Q: The target is a HEPN domain-containing protein from Nostocales.

Target sequence: MEDYQAAFMERHTDTETLNPIRKIGAMHFGGVTIECLLKAIICNTLPGVTSQNLRTHSYAELLKQHNKLKSKIDNFSEVRKWLDQVENPMGQHFIDMRYSGIEPDELNYKRWLHAYQSIKSWLLRQATQL

Starting minibinder: QIKNLFKKALEYLKEAEEKLDDDEVEKLEKAIKAFEDAVDDGGDKKESFKRFFVLFDMIDEARQRRRARRDDDDDEDERR

Predicted complex (target, then binder):
């Protein structure tokens, strides 16, 4: 049974454990962390939505479930940029990072890390307001 | 159980090389109790959910401040 709040905490811990030494793994788990956070927000702020409705790794598909959150993200280009960077680190989806052996350079990794921390903090604040 | 995850996170921060100030520990313990009370009331899932994110954000902020201080200290030690 899916518990997106617990999964969010565990995958964030995995991400921080791997950062900055295991960059590919950190980017993969960071993407999973934000996926879990989106799912937790959707399930806990909208009546009638369950994990059965949320079987995807696509942030765009998840946001289709939550019009208020989607609208807030669409209205703030910097937030949209953070979310896109976390979903698609190094130009590929975070789920596909599992199959990659191509290390990011330091600048790309630092940009990703900033985006990851920024979108996580922004979404946490939205979760308390929705 | 999520309550146990928060307690473990706080114990880690207490035992870290650069542990939290007493004031920070007190604030986190109170926030954990507020979260526990909201869960134990059992009636308002929206409130317990909001308190989960507030508590997580407090813990994450404490972790980030600790990590930033360690990075600065490590740079200084390497210059010796």
């Amino acid at each position: 049974m899916e518990d997106y709040q617990a999964a969010f905490m565990e995958r964030h811990t995995d991400t921080e454990t791997l950062n900055p030494i295991r960059k590919i793994g950190a980017m993969h788990f960071g993407g999973v962390t934000i996926e879990c956070l989106l799912k937790a927000i959707i399930c806990n702020t909208l009546p009638g939505v369950t994990s059965q409705n949320l079987r995807t790794h696509s942030y765009a598909e998840l946001l289709k479930q939550h019009n208020k959150l989607k609208s807030k993200i669409d209205n703030f280009s910097e937030v949209r940029k953070w979310l896109d960077q976390v979903e698609n680190p190094m130009g590929q989806h975070f789920i596909d990072m599992r199959y990659s052996g191509i290390e990011p350079d330091e600048l790309n990794y630092k940009r990703w890390l900033h985006a990851y921390q920024s979108i996580k903090s922004w979404l946490l604040r939205q979760a308390t307001q929705l | 159980q999520i309550k146990n995850l928060f307690k473990k996170a706080l114990e880690y921060l207490k035992e870290a090389e650069e542990k939290l100030d007493d004031d920070e520990v007190e604030k986190l313990e109170k926030a954990i109790k507020a979260f526990e009370d909201a869960v134990d009331d059992g009636g308002d899932k929206k409130e317990s959910f909001k308190r989960f994110f507030v508590l997580f954000d407090m813990i994450d902020e404490a972790r980030q401040r600790r990590r930033a201080r360690r990075d600065d200290d490590d740079d200084e030690d390497e210059r010796r």

A: All structures and binding effects here are predicted by computation, not measured in a laboratory.

Q: The first design changes the binder's isoleucine 32 to leucine, lysine 46 to arginine and aspartate 57 to asparagine. In helix 2, Ile32 has no steady target contact; in helix 3, Lys46 grazes target Leu130 and Asp57 grazes target Leu124. What happens?

A: Predicted affinity rises, making this the running best. Arg46 hydrogen-bonds to the backbone of target Leu130, while the other two positions contact much as before. Arginine's reach may help, but no edit is tested alone.

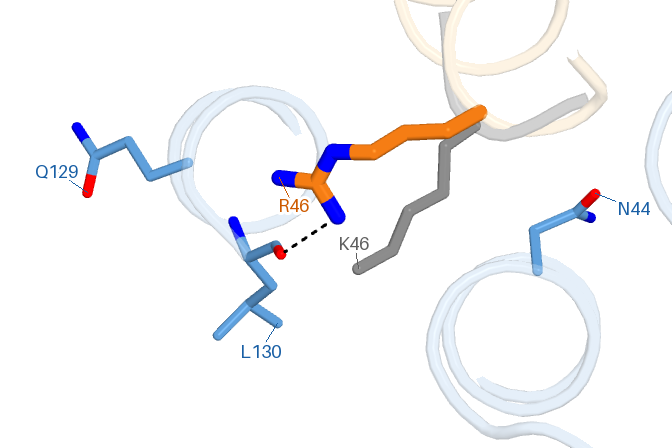
Lysine 46 to arginine near target Asn44, Gln129 and Leu130, with the old side chain gray, the new orange and target residues blue. Here and below, any dashes link polar atoms that lie close in one sampled model; the text counts only contacts that most of the models share.

Q: What about phenylalanine 56 to methionine? This helix 3 ring lies against target Phe8, Met9, His12 and Leu124.

A: The edit is predicted to be beneficial and is carried forward. Met56 keeps all those partners except His12, and the binder shifts, letting its Lys8 form a salt bridge with target Glu10. A flexible hydrophobic chain probably fits here more easily than a rigid ring.

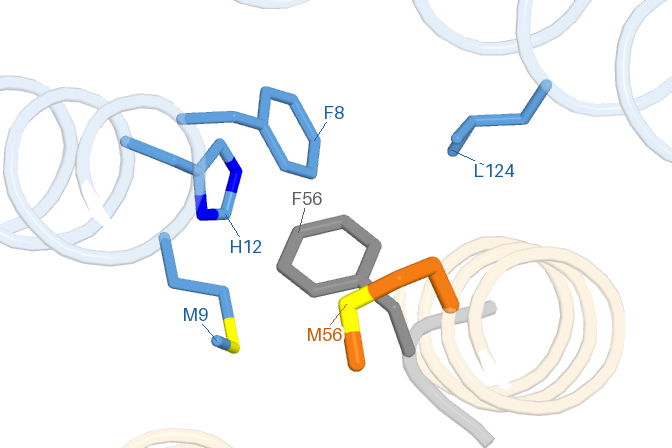
Phenylalanine 56 to methionine, with target Phe8, Met9, His12 and Leu124.

Q: In binder helix 1, Tyr12 touches target Met9 and His12 and hydrogen-bonds to the histidine. How does tyrosine 12 to phenylalanine fare?

A: Predicted affinity falls sharply. Phe12 retains Met9 but loses His12 altogether. Only a hydroxyl has gone, so its hydrogen bond probably anchors this part of the helix.

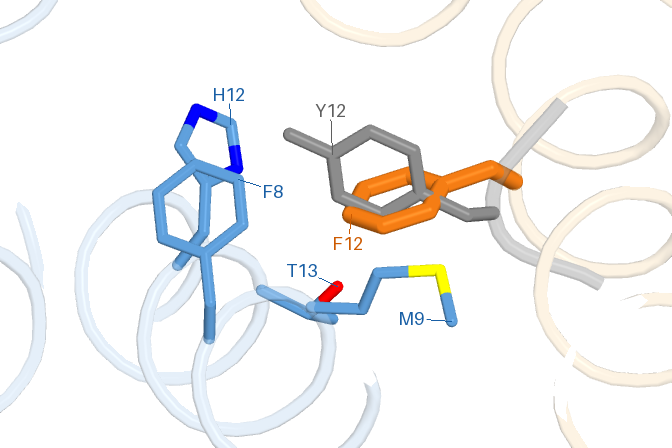
Tyrosine 12 to phenylalanine, with target Phe8, Met9, His12 and Thr13.

Q: And lysine 8 to tyrosine with tyrosine 12 to serine? The old residues supply the salt bridge to target Glu10 and the contacts with target Met9 and His12.

A: The pair is predicted to be deleterious. Neither replacement holds a steady contact. Tyr8 lacks the positive charge, and serine's hydroxyl probably cannot reach the histidine.

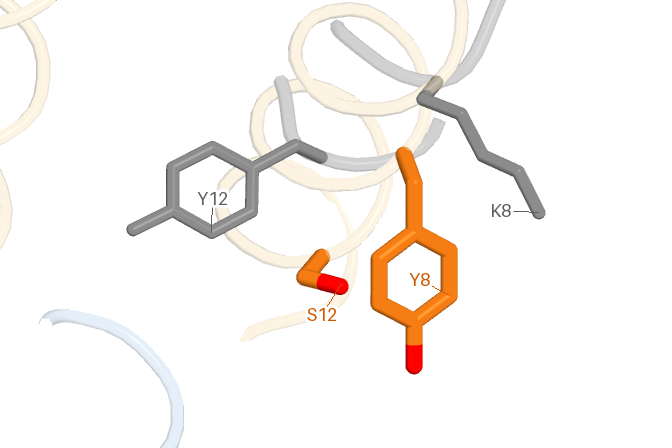
Lysine 8 to tyrosine and tyrosine 12 to serine, with the old binder laid onto the new pose and no target residue near enough to draw.

Q: Binder Phe52, in helix 3, rests on target Gln5 and Met9. What does phenylalanine 52 to methionine do?

A: It is expected to reduce affinity greatly. Met52 keeps only Gln5, and binder Tyr12 loses its Met9 contact and His12 hydrogen bond. This site seems to need a broad ring, unlike position 56.

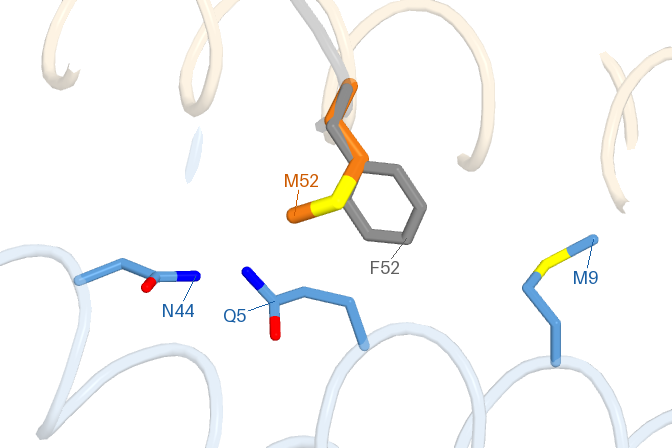
Phenylalanine 52 to methionine, with target Gln5, Met9 and Asn44.

Q: What of phenylalanine 49 to alanine with phenylalanine 53 to glutamine? In helix 3, Phe49 meets target Asn44, and Phe53 covers target Ala40, Ile41 and Ala127.

A: This is predicted to be severely damaging. The binder cannot be placed reliably, so its new contacts are unknown. Polar glutamine plausibly suits that hydrophobic patch poorly, though two rings are lost at once.

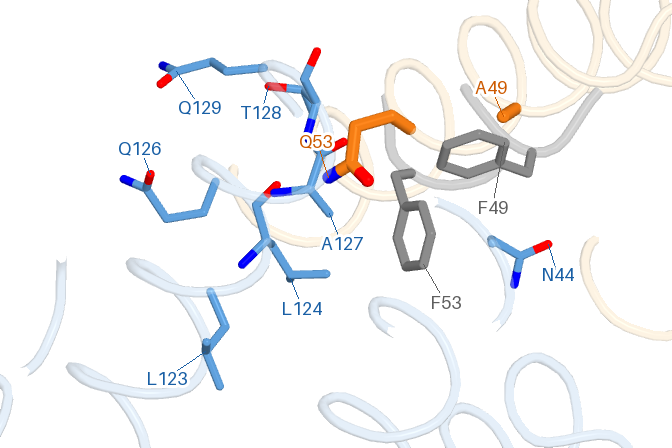
Phenylalanine 53 to glutamine and phenylalanine 49 to alanine, laid onto the earlier pose, near target Asn44, Leu124, Ala127 and Thr128.

Q: How about alanine 9 to serine with glutamine 64 to arginine? Binder Ala9 touches target Met9, and Gln64, in helix 3, hydrogen-bonds to target Ser121.

A: Together they are expected to enhance affinity, and both join the running best. Ser9 still touches Met9, while Arg64 has no steady partner in this model. The contacts do not explain the gain.

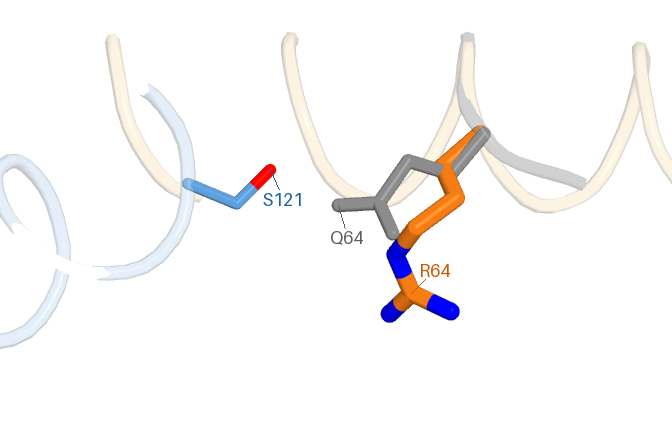
Glutamine 64 to arginine, with target Ser121.

Q: Suppose tyrosine 12 to phenylalanine accompanies phenylalanine 53 to isoleucine. Tyr12 contacts target Met9 and His12; Phe53 contacts target Ala40, Ile41, Asn44 and Ala127.

A: Predicted affinity falls. The binder moves, Phe12 loses both partners, and Ile53 reaches only target Ala127 and Thr128. Isoleucine may be too short to span the patch, but the Tyr12 edit is already unfavorable alone.

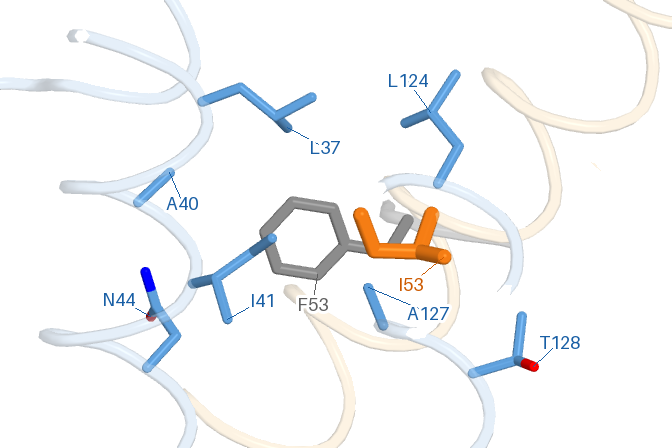
Phenylalanine 53 to isoleucine, with target Ala40, Ile41, Asn44, Ala127 and Thr128.

Q: What follows from glutamine 1 to asparagine, phenylalanine 53 to tryptophan and arginine 67 to phenylalanine? Phe53 occupies that same patch, while Gln1 only brushes target Met1 and Glu2, and Arg67 target Gln117.

A: The combination is predicted to be neutral and is not kept. Trp53 adds target Leu37, Leu124 and Thr128 and hydrogen-bonds to Asn44; Asn1 and Phe67 make only glancing contact. A larger ring apparently fits, but more contacts need not mean higher predicted affinity.

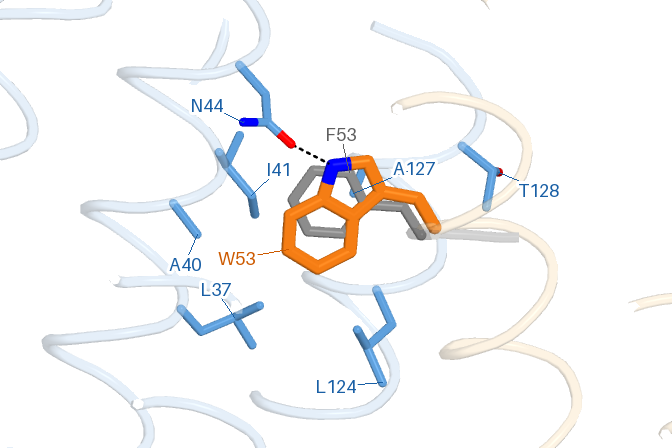
Phenylalanine 53 to tryptophan, with target Leu37, Ala40, Ile41, Asn44, Leu124, Ala127 and Thr128.

Q: And methionine 56 to phenylalanine with aspartate 60 to glutamate? Met56 touches target Phe8 and Met9. One turn along, Asp60 forms a salt bridge with target Lys120, hydrogen-bonds to Ser121 and touches Leu124.

A: Predicted affinity falls steeply. In a shifted pose, Phe56 meets target Phe8, His12 and Leu124, and Glu60 abandons its partners to hydrogen-bond with His12. The longer acid may fit badly, although the design also reverses an edit predicted to help.

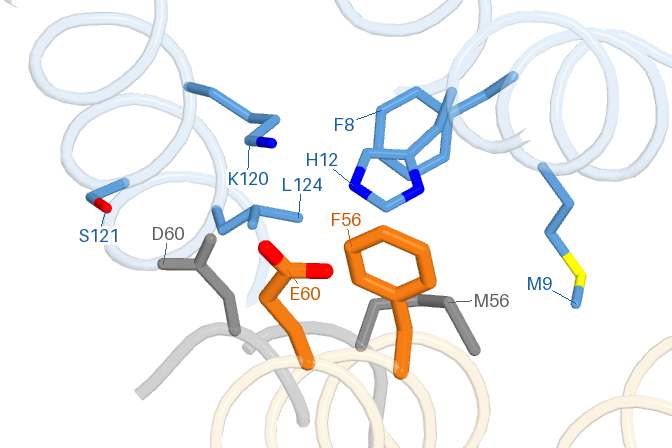
Methionine 56 to phenylalanine and aspartate 60 to glutamate, with target Phe8, His12, Lys120, Ser121 and Leu124.

Q: Binder Ser9 sits against target Met9, and Arg46 now just skims target Asn44. What about serine 9 to phenylalanine with arginine 46 to lysine?

A: They are predicted to be strongly deleterious. Phe9 reaches target Met9 and His12, but binder Tyr12 loses Met9 and the Lys8 salt bridge breaks. Lys46 has no steady contact. The bulky ring may crowd its neighbors.

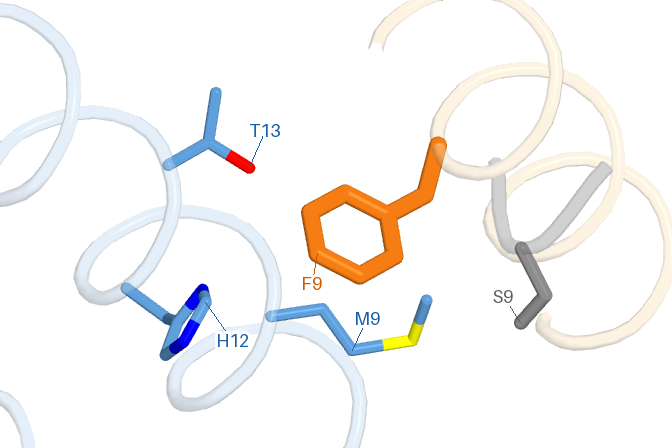
Serine 9 to phenylalanine, with the old binder laid onto the new pose, near target Met9, His12 and Thr13.

Q: How do glutamine 1 to tyrosine and phenylalanine 53 to tyrosine fare? Gln1 lightly touches the target's first residues, and Phe53 covers target Ala40, Ile41, Asn44 and Ala127.

A: They are expected to reduce affinity. Tyr1 finds no steady partner, while Tyr53 hydrogen-bonds to target Asn44 and the backbone of Ala40 and Ile41. Those bonds may not repay burying a hydroxyl, though either edit could be responsible.

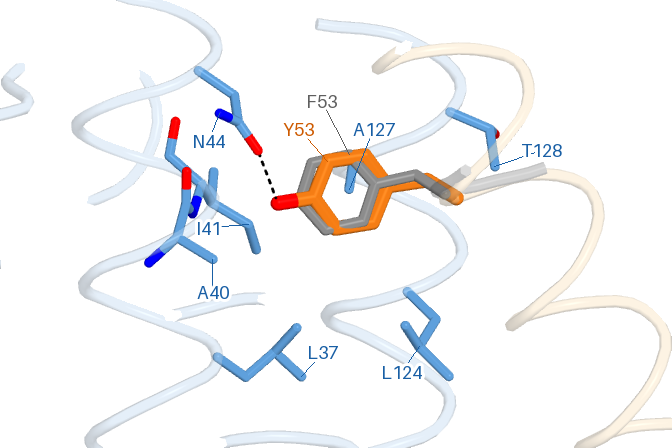
Phenylalanine 53 to tyrosine, with target Ala40, Ile41, Asn44, Ala127 and Thr128.

Q: Binder Asn57 lies against target Leu124, Arg125 and Thr128. What does asparagine 57 to tyrosine do?

A: It is predicted to be tolerated, with essentially no change, so the running best stands. Tyr57 meets the same residues, suggesting that the ring finds room but little to gain.

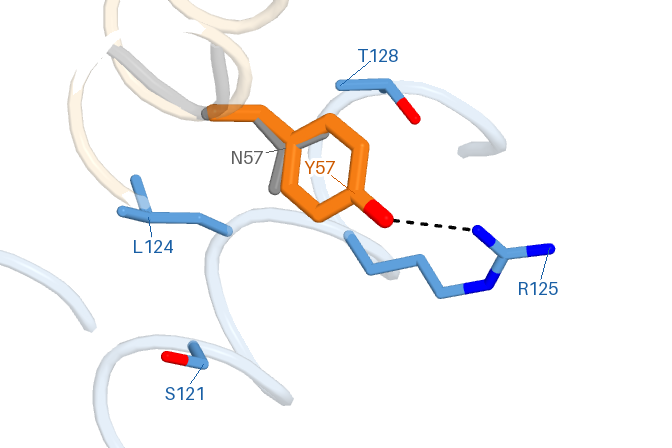
Asparagine 57 to tyrosine, with target Ser121, Leu124, Arg125 and Thr128.

Q: And leucine 5 to phenylalanine? This helix 1 residue rests on target Gln5 and Ala6.

A: A large fall in affinity is predicted. Phe5 moves to target Met9, the pose changes, binder Ser9 and Tyr12 lose Met9, and the Lys8 salt bridge disappears. The ring probably cannot fit where leucine does and displaces the helix.

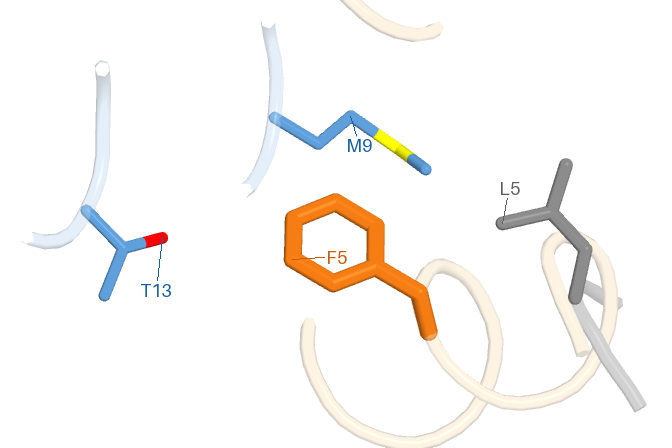
Leucine 5 to phenylalanine, with the old binder laid onto the new pose, near target Met9 and Thr13.

Q: What about tyrosine 12 to isoleucine with arginine 63 to serine? Tyr12 touches target Met9 and His12, and Arg63, in helix 3, hydrogen-bonds to that histidine.

A: The pair is predicted to be highly damaging. Neither new residue keeps a steady contact. Both are probably too short, depriving target His12 of partners from both helices.

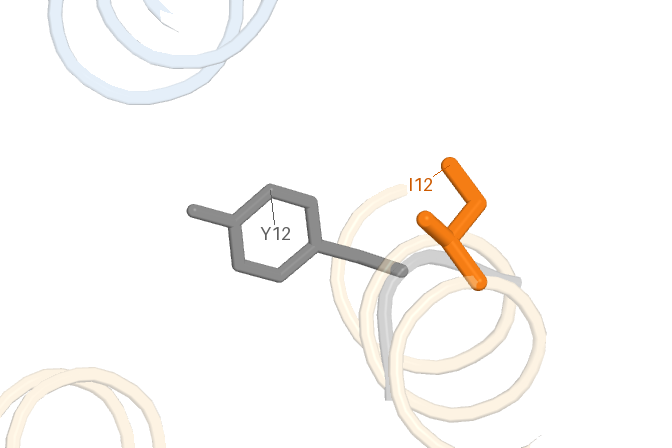
Tyrosine 12 to isoleucine, with the old binder laid onto the new pose and no target residue near enough to draw.

Q: Consider arginine 46 to alanine with aspartate 60 to glutamine. Arg46 grazes target Asn44, and Asp60 engages target Lys120, Ser121 and Leu124.

A: These are expected to reduce affinity substantially. Ala46 has no steady contact, and Gln60 hydrogen-bonds to target His12 and Lys120 in an altered pose, without the salt bridge. Together with the glutamate design, this suggests a preference for a short acid, though neither isolates position 60.

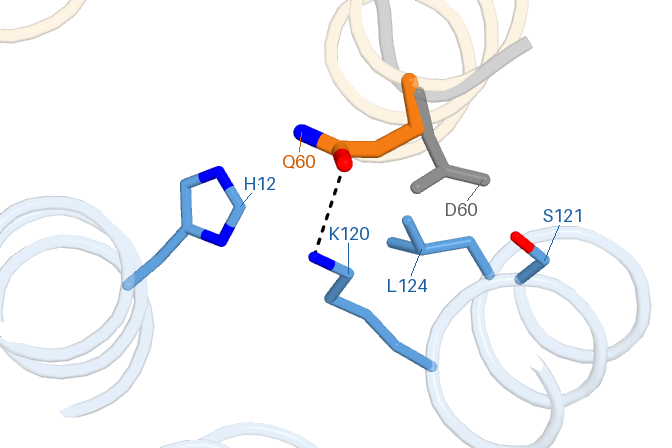
Aspartate 60 to glutamine, with target His12, Lys120, Ser121 and Leu124.

Q: What comes of serine 9 to proline, glutamate 15 to alanine and arginine 67 to lysine? Ser9 contacts target Met9, while Glu15 and Arg67 skim target Thr13 and Gln117, respectively.

A: Predicted affinity falls a long way. Pro9 hardly reaches Met9, the other two lose contact, and the Lys8 salt bridge goes. Proline lacks the backbone hydrogen a helix needs, so distortion of helix 1 is a plausible cause.

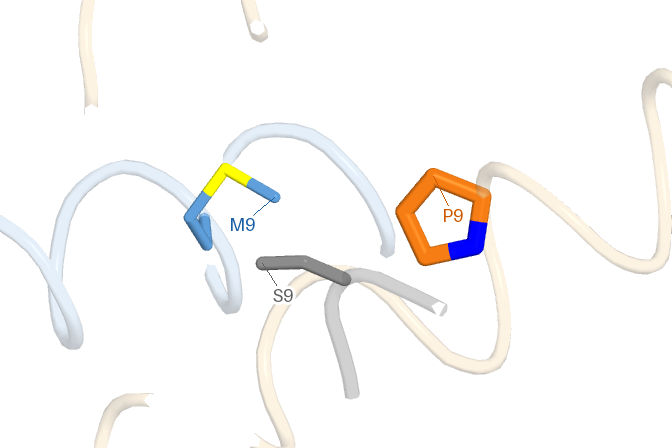
Serine 9 to proline, with the old binder laid onto the new pose, near target Met9.

Q: And leucine 5 to phenylalanine with phenylalanine 52 to tyrosine? Leu5 touches target Gln5 and Ala6, and Phe52 touches target Gln5 and Met9.

A: This is predicted to be markedly deleterious. Tyr52 keeps both partners and hydrogen-bonds to the Gln5 backbone, but the binder shifts, with Phe5 on target Met9 and Glu10. The Leu5 edit alone gives a similar predicted loss, so little can be concluded about Tyr52.

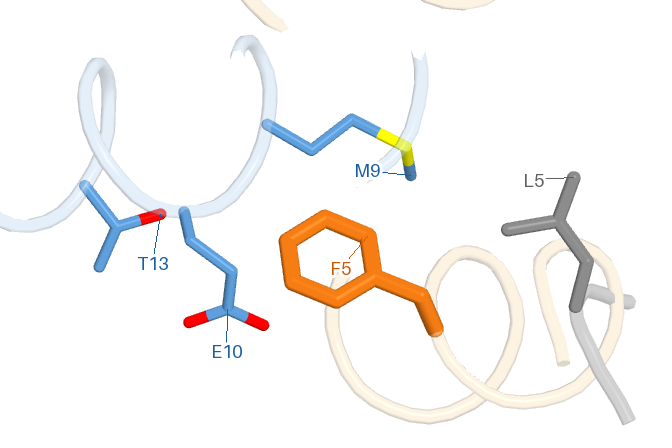
Leucine 5 to phenylalanine, with the old binder laid onto the new pose, near target Met9, Glu10 and Thr13.

Q: How about phenylalanine 49 to alanine with phenylalanine 52 to tryptophan? Phe49 contacts target Gln5 and Asn44, and Phe52 contacts target Gln5 and Met9.

A: The pair is predicted to be advantageous and becomes the running best. Ala49 retains Asn44, while Trp52 adds target Phe8 to its partners. The small residue may make room for the larger ring, though neither edit is isolated. The earlier Ala49 design's predicted loss may therefore owe more to Gln53.

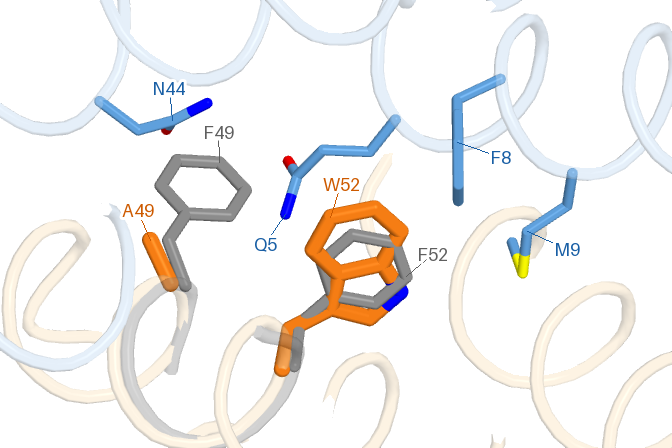
Phenylalanine 52 to tryptophan and phenylalanine 49 to alanine, with target Gln5, Phe8, Met9 and Asn44.

Q: Which design is best overall?

A: That one, with a confidently modelled interface and predicted affinity far above the start. It carries Ser9, Leu32, Arg46, Ala49, Trp52, Met56, Asn57 and Arg64.

Its sequence is: QIKNLFKKSLEYLKEAEEKLDDDEVEKLEKALKAFEDAVDDGGDKRESAKRWFVLMNMIDEARRRRRARRDDDDDEDERR

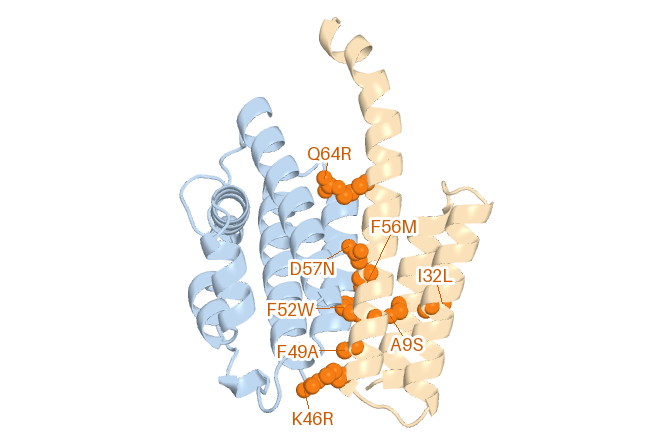
The final complex, with the target pale blue, the binder pale orange and side chains that differ from the start as orange spheres.

Q: What does this target want from a binder?

A: The predictions favor a hydrophobic center on binder helix 3: a broad ring at 52 against target Gln5, Phe8 and Met9, best as tryptophan paired with Ala49; phenylalanine, or perhaps tryptophan, at 53 over target Ala40, Ile41 and Ala127; and flexible methionine at 56. Beside these, they favor Asp60 for target Lys120 and Ser121, and probably Arg63 for target His12. Position 57 accepts asparagine or tyrosine.

On helix 1, they favor Leu5, a small residue at 9, and Tyr12 with its hydroxyl reaching target His12, with Lys8 opposite target Glu10 as likely support.

They argue against phenylalanine at 5, methionine at 52 and any tested replacement of Tyr12. Less certainly, because other edits come along, they disfavor bulk or proline at 9, smaller or more polar residues at 53, and longer or uncharged residues at 60.